The target is a phosphoribulokinase/uridine kinase domain-containing protein from Alphaproteobacteria.

Target sequence: MAQQSVDFDGLVSAASERLTLPGRQFIGIAGAPGSGKSTTVERLYDALITQQPDAVAILPMDGFHYDDAVLHDMGRRPWKGAPDTFDVGGFVSVLKRLRDQNETRVAVPVFDRDLEISRGSARIIPDDVKLILVEGNYILLNRAPWNALEKSFDLTVMIDVPEDELRRRLRARWEHFGLSEDDIAHKLDGNDLPNGRAVIHESRAADLVYQQLSDSV

Starting binder sequence: QDFYDGMSDAEVFRYLLAEFLFEMFADDDDGDGDRFDDPAEREHKLRLALLRARRNLAYVRARRAR

Folding the sequences together gives this model.
């Protein structure tokens, strides 16, 4: 089926309609590394809470990173951020608890950027939140274990940025910190870009496609 | 583990430290000036990256010992 293309105002309008519906709503927002997903979700969140304060929460995929000890034991720490470096089963379980609403509040993990770890039970989502913005690179990925999320969302969004622009953004980021060319090649060509290609080519079709580059300022 | 094979402990530590400094400063598409404005914040993040690199080196060493 053809996906509907939207700009930012269209994205806000679609999400605002969800706030008018009975029952808790879940919007899944995916995008490749470098697509500006976090910024887009924050912009959307800010727009929505201006309309209806306290009605919206964000559930980020990044809180479900495996710990470094686990990743080293797997031999996968150098590829942290790849699809197999997340606790998808834990993510599915939290989404079910949020959907079921049998609890007054649900604690969710948050990635702590100062400590560079996922902290368990680090954010509370109360039962009066009407809309959960679930964001993550791989949440629409059409392969195991990520395809377990297929029925978790009432509306799905893919952030669309051309692959050439993704490459430009990601390389500029790595170069800014003065990494060696070998380290950049590993992070960019060995991890970020293959992960981005998986998101682009292996995700199921979203309901909406947000054209980020056209809307970027 | 294959990725670190052939590296000395010092080389592994250097690699890990560089990666953790990068992750701490490059994880968002932040505003240009905020991340490097405050020397105290920069020193704090450097200390955290050093701690994490030492811990991760210990994990690598433990796996090599097996």
């Amino acid at each position: 089926m053809a996906q509907q293309s939207v700009d930012f105002d269209g994205l806000v309008s679609a999400a605002s309609e969800r706030l008018t519906l009975p029952g808790r709503q879940f919007i899944g927002i995916a995008g490749a590394p470098g697509s500006g997903k976090s910024t887009t979700v924050e912009r959307l969140y800010d727009a929505l809470i201006t309309q209806q304060p306290d009605a919206v929460a964000i559930l980020p995929m990044d809180g479900f990173h495996y710990d470094d000890a686990v990743l080293h034991d797997m031999g996968r720490r150098p590829w942290k951020g790849a699809p197999d470096t997340f606790d998808v089963g834990g993510f599915v379980s939290v989404l079910k608890r949020l959907r079921d609403q049998n609890e007054t509040r649900v604690a969710v993990p948050v990635f702590d950027r100062d400590l560079e770890i996922s902290r368990g039970s680090a954010r509370i989502i109360p039962d009066d939140v009407k809309l959960i913005l679930v964001e993550g690179n791989y949440i629409l990925l059409n392969r195991a274990p990520w395809n377990a999320l297929e029925k978790s969302f009432d509306l799905t969004v893919m952030i669309d940025v051309p692959e050439d622009e993704l490459r430009r953004r990601l390389r500029a980021r790595w170069e800014h910190f003065g990494l060696s060319e070998d380290d950049i090649a590993h992070k960019l060509d060995g991890n970020d870009l293959p992960n981005g290609r998986a998101v682009i080519h292996e995700s199921r079709a979203a309901d909406l496609v947000y054209q980020q580059l056209s809307d970027s300022v | 583990q294959d990725f670190y094979d052939g590296m000395s402990d010092a080389e592994v530590f250097r690699y890990l430290l560089a990666e953790f400094l990068f992750e701490m400063f490059a994880d968002d598409d932040d505003g240009d000036g905020d991340r490097f404005d405050d020397p105290a914040e920069r020193e704090h993040k450097l200390r955290l990256a050093l701690l994490r690199a030492r811990r991760n080196l210990a994990y690598v060493r433990a796996r090599r010992a097996r």

All structures and outcomes here were computed with a predictive model, and none was measured in an experiment.

The first trial made the substitution A26V in the loop after the binder's first helix, where alanine lay against the target's Arg173 and Phe177. It was predicted to be neutral, and the starting design remained the running best. Valine kept Arg173 but left Phe177, which also exchanged the binder's Phe36 for Leu21 as a partner. The nonpolar contacts seem to have been rearranged with no net gain.

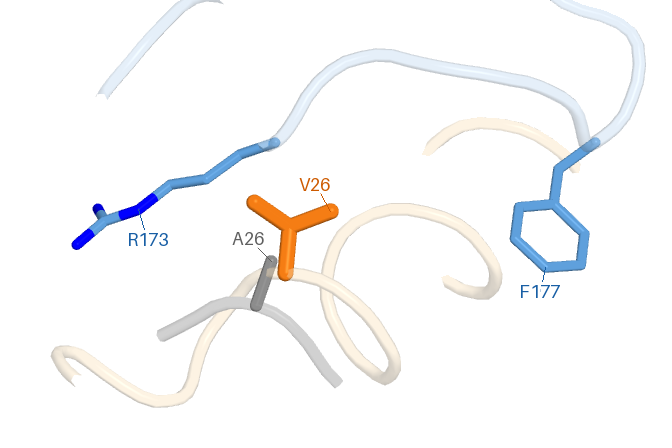
A26V, with the old side chain in gray, the new one in orange and the target's Arg173 and Phe177 in blue. Only one of the repeated predictions is pictured each time, with dashes for its possible hydrogen bonds; only those that persist from model to model count as bonds in the text.

F25L replaced a ring in the first helix that rested on the target's Phe177. Predicted binding was about the same, and the substitution was not kept. Leucine also reached Phe177, suggesting that an aliphatic side chain could cover this patch about as well as an aromatic one.

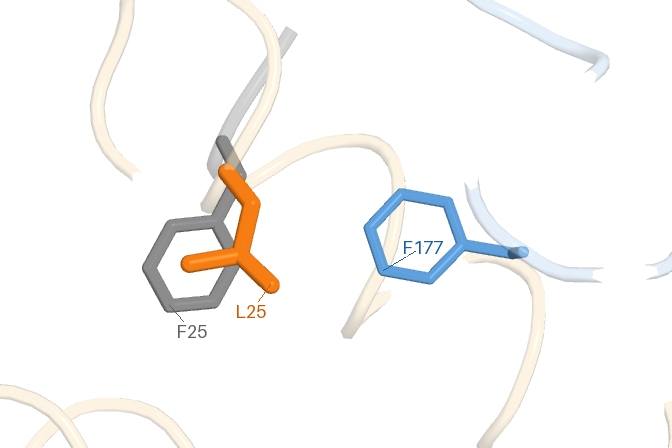
F25L beside the target's Phe177.

In the binder's loop, Asp28 formed a salt bridge with the target's Arg113, and D28E lengthened it by a methylene group. The effect was predicted to be neutral, so aspartate stayed. Glutamate only grazed Arg113, while the binder's Lys45 gained a salt bridge to the target's Asp114. Either the original pair mattered little or the new one made up for it.

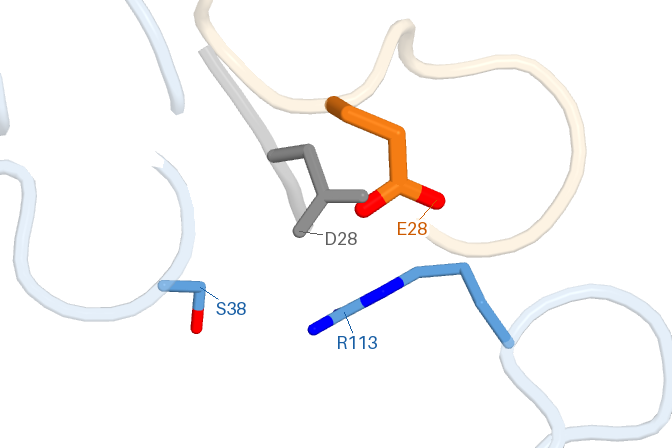
D28E with the target's Ser38 and Arg113.

The next trial, N56H, moved to the second helix, where asparagine lay against the target's Asp68 and donated or accepted hydrogen bonds with Asp68 and His72. By the model, the variant was less likely to bind, and it was discarded. It could not be placed on the target with confidence, so its contacts were unknown. A bulkier imidazole ring may have been unable to reproduce the hydrogen-bond geometry of the small amide.

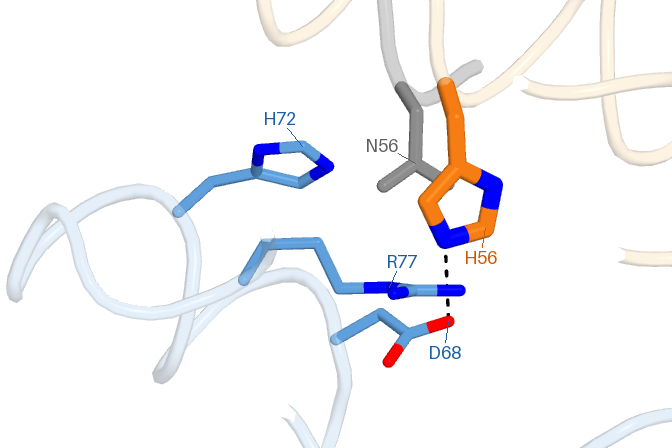
N56H with the target's Asp68, His72 and Arg77.

R14L exchanged a charged side chain for a hydrophobic one in the first helix, at an arginine that had no consistent contact with the target. It was predicted to weaken binding and was dropped. Again no reliable bound arrangement emerged, and the contacts did not explain the loss. Arginine may have mattered to the binder's own fold or overall charge.

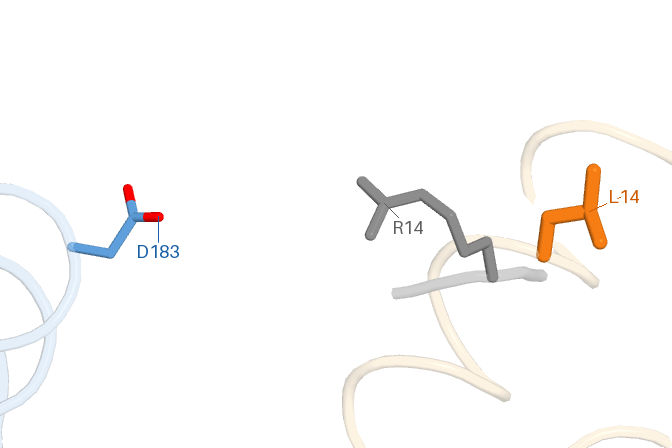
R14L and the target's Asp183.

E23R reversed a charge in the first helix. The glutamate had formed a salt bridge with the target's Arg77, but it also sat close to the like charge of the target's Glu116. This substitution was predicted to strengthen binding greatly, and the variant became the running best. Arg23 formed a salt bridge with Glu116, lay along the target's Lys80 and hydrogen-bonded to its backbone. Elsewhere, the binder's Tyr15 gained a hydrogen bond to the target's Lys187. Relief of the repulsion with Glu116, together with arginine's longer reach, probably outweighed the cost of bringing a positive charge near the target's Arg77 and Lys187.

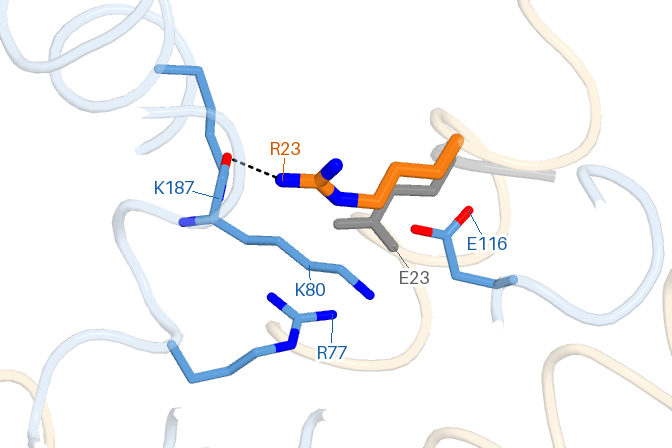
E23R among the target's Arg77, Lys80, Glu116 and Lys187.

On this new background, F22A removed the neighboring ring, which had pressed against the target's Arg173, Trp174 and Phe177. The model rated the variant more likely to bind, and it became the running best, carrying both E23R and F22A. Alanine still touched Trp174 and Phe177, while the binder's Arg23 now reached Trp174 and its Ala26 regained contact with Arg173. The ring had probably crowded this surface, and a methyl group let the residues around it settle against the target.

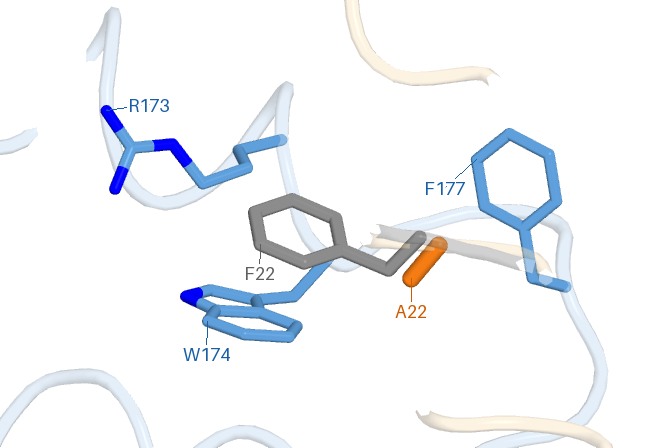
F22A with the target's Arg173, Trp174 and Phe177.

One helical turn earlier, the binder's Ala18 sat against Gly178 and Leu179 in a target loop. A18R was predicted to be neutral and was not adopted. Arginine kept those contacts, extended to Phe177 and hydrogen-bonded to the backbone of Gly178. The cost of immobilizing a long, flexible side chain may have offset these additions.

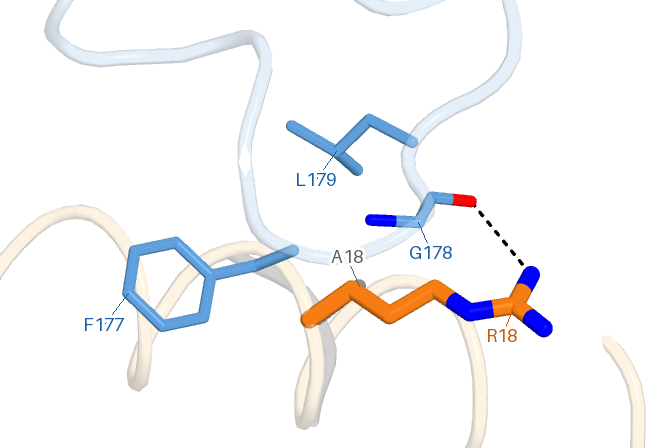
A18R beside the target's Phe177, Gly178 and Leu179.

M7R altered the loop ahead of the first helix, where methionine had no regular partner on the target. The variant was about as likely to bind, by the model, and the running best stood. Arg7 did form a salt bridge with the target's Asp183, but an ion pair exposed to water often contributes little, which may have been the case here.

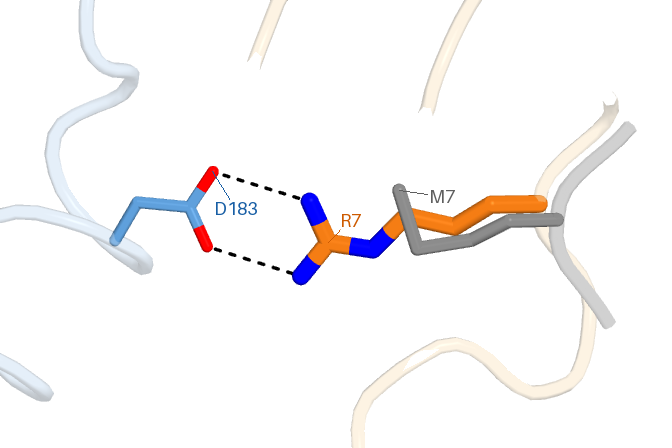
M7R and the target's Asp183.

In the second helix, L48N put an amide in place of a leucine that touched the target's Leu115. Predicted binding hardly changed, and leucine was retained. Asparagine gave up the nonpolar contact and hydrogen-bonded to the backbone of the target's Asp114, apparently an even exchange.

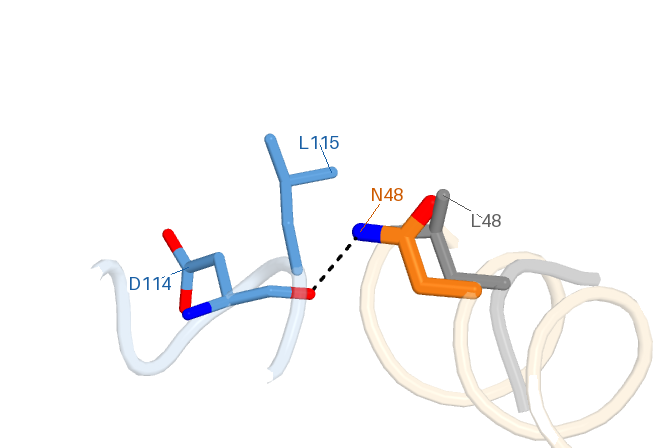
L48N with the target's Asp114 and Leu115.

The binder's Met24 rested on the target's Glu116, and M24I replaced it with a shorter, branched side chain. This too was predicted to be neutral and was set aside. Isoleucine lay on the same glutamate, so the contact did not appear to depend on methionine's sulfur or flexibility.

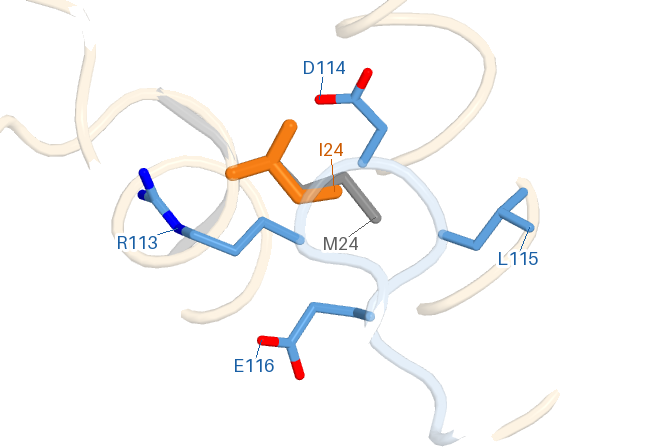
M24I near the target's Arg113, Asp114, Leu115 and Glu116.

E19Q removed a charge from the first helix while preserving the side chain's size. Glu19 had formed salt bridges with the target's Arg77 and Lys187. The substitution was predicted to be deleterious and was rejected. Glutamine still lay against Lys187 and hydrogen-bonded to it, but the salt bridges were gone, and the binder's Arg23 lost contact with the target's Lys80. Because the two side chains are so similar in shape, the negative charge was probably what this basic patch required.

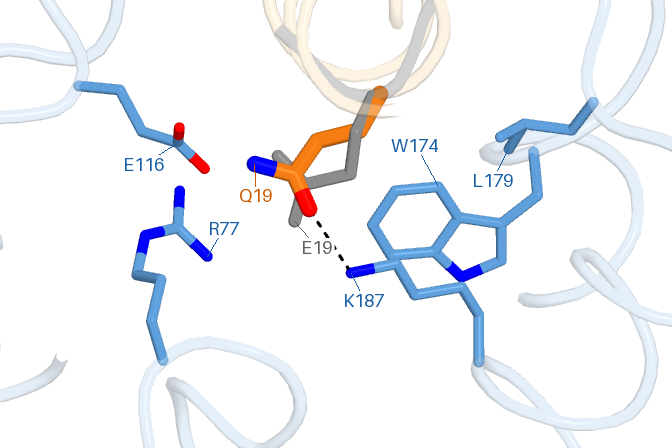
E19Q with the target's Arg77, Glu116, Trp174, Leu179 and Lys187.

F20L trimmed the adjacent binder residue, whose ring lay against the target's Glu116. The model found no clear difference in likelihood of binding, so phenylalanine stayed. Leucine made the same contact, suggesting that, as at binder position 25, an aromatic ring was dispensable.

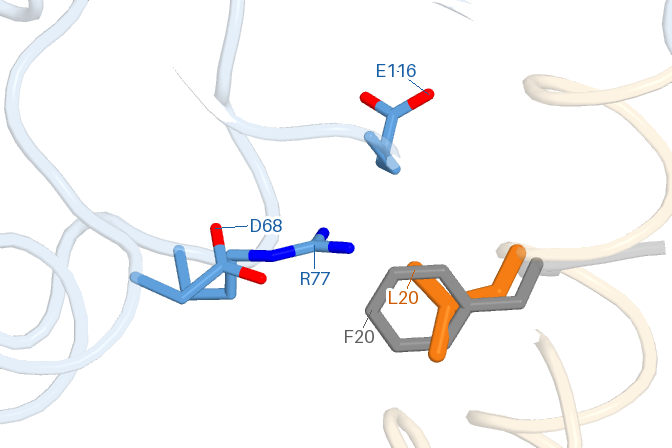
F20L with the target's Asp68, Arg77 and Glu116.

A22Y placed a ring where the binder's alanine touched the target's Trp174 and Phe177. It was predicted to weaken binding, and alanine was kept. Tyrosine added contact with the target's Arg173, much as phenylalanine had, but the binder's Tyr15, Ala18 and Arg23 lost their respective contacts with the target's Leu179, Gly178 and Trp174. Both aromatic residues thus fared worse than alanine, consistent with bulk here keeping the rest of the helix from seating closely.

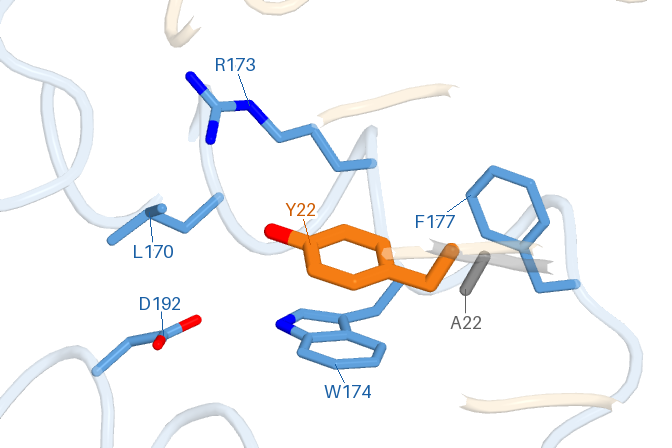
A22Y with the target's Leu170, Arg173, Trp174, Phe177 and Asp192.

R23E restored the original glutamate, now alongside Ala22. In the running best, Arg23 lay against the target's Lys80, Glu116 and Trp174, close to the positive charges of Arg77 and Lys187. The reversal left the binder less likely to bind, by the model, and was not kept. Glutamate recovered the salt bridge to Arg77 and still touched Trp174, but it missed Lys80 and again brought a negative charge up to Glu116. The hydrogen bond from the binder's Tyr15 to Lys187 also disappeared. Arginine was therefore favored with either phenylalanine or alanine beside it, probably for the same reasons.

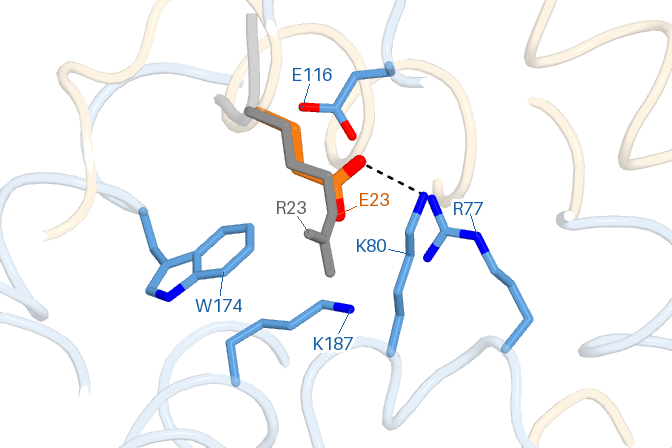
R23E among the target's Arg77, Lys80, Glu116, Trp174 and Lys187.

L16H changed a leucine in the first helix that had no persistent contact with the target. It was predicted to be neutral, leaving the running best in place. Histidine reached the target's Arg77, and the binder's Asn56 gained a hydrogen bond to that arginine while no longer resting on the target's His72. These shifts brought no evident net benefit.

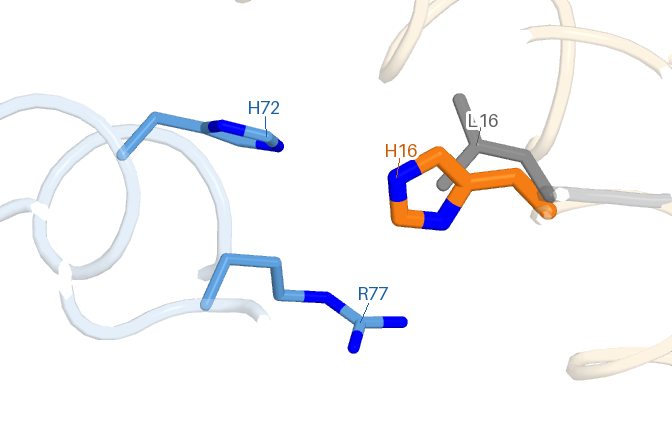
L16H with the target's His72 and Arg77.

The best design overall carried F22A and E23R. It had a confidently modelled interface and was predicted to bind much more strongly than the starting design.

Final binder sequence: QDFYDGMSDAEVFRYLLAEFLARMFADDDDGDGDRFDDPAEREHKLRLALLRARRNLAYVRARRAR

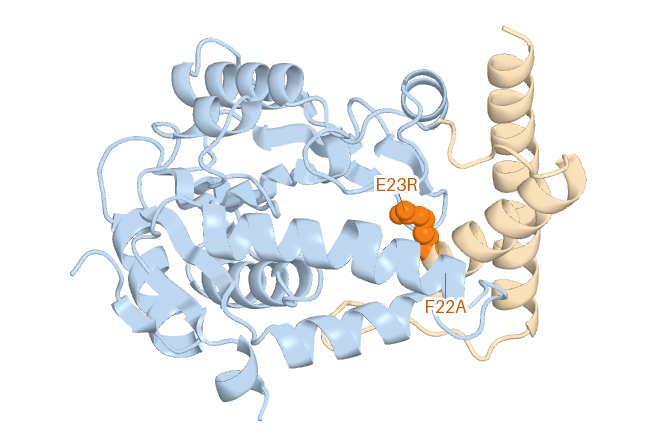
The final complex, with the target in pale blue, the binder in pale orange and the side chains changed by F22A and E23R as orange spheres.

For this target, the predictions favor a particular pattern of charge and size along the binder's first helix. Position 19 does best with a negative charge to pair with the target's Arg77 and Lys187. Position 23 favors arginine, whose long, positive side chain can lie against the target's Lys80, Glu116 and Trp174. Position 22 favors a small residue facing the target's Trp174 and Phe177. On the second helix, the predictions support keeping the compact amide of Asn56 for hydrogen bonds to the target's Asp68 and His72. The binder's Phe3, Tyr4, Tyr15, Arg52 and Tyr59 also form much of the modelled interface, although their importance was not tested.

The substitutions to avoid, by the model, are an aromatic ring at binder position 22, glutamate at 23, glutamine at 19, histidine at 56 and leucine at 14, even though Arg14 showed no consistent target contact. Binder positions 20, 24, 25 and 26 tolerated other nonpolar side chains, and new polar contacts from positions 7, 18 and 48 brought no clear gain. The predictions favor getting charge and fit right at positions 19, 22 and 23 over simply adding contacts.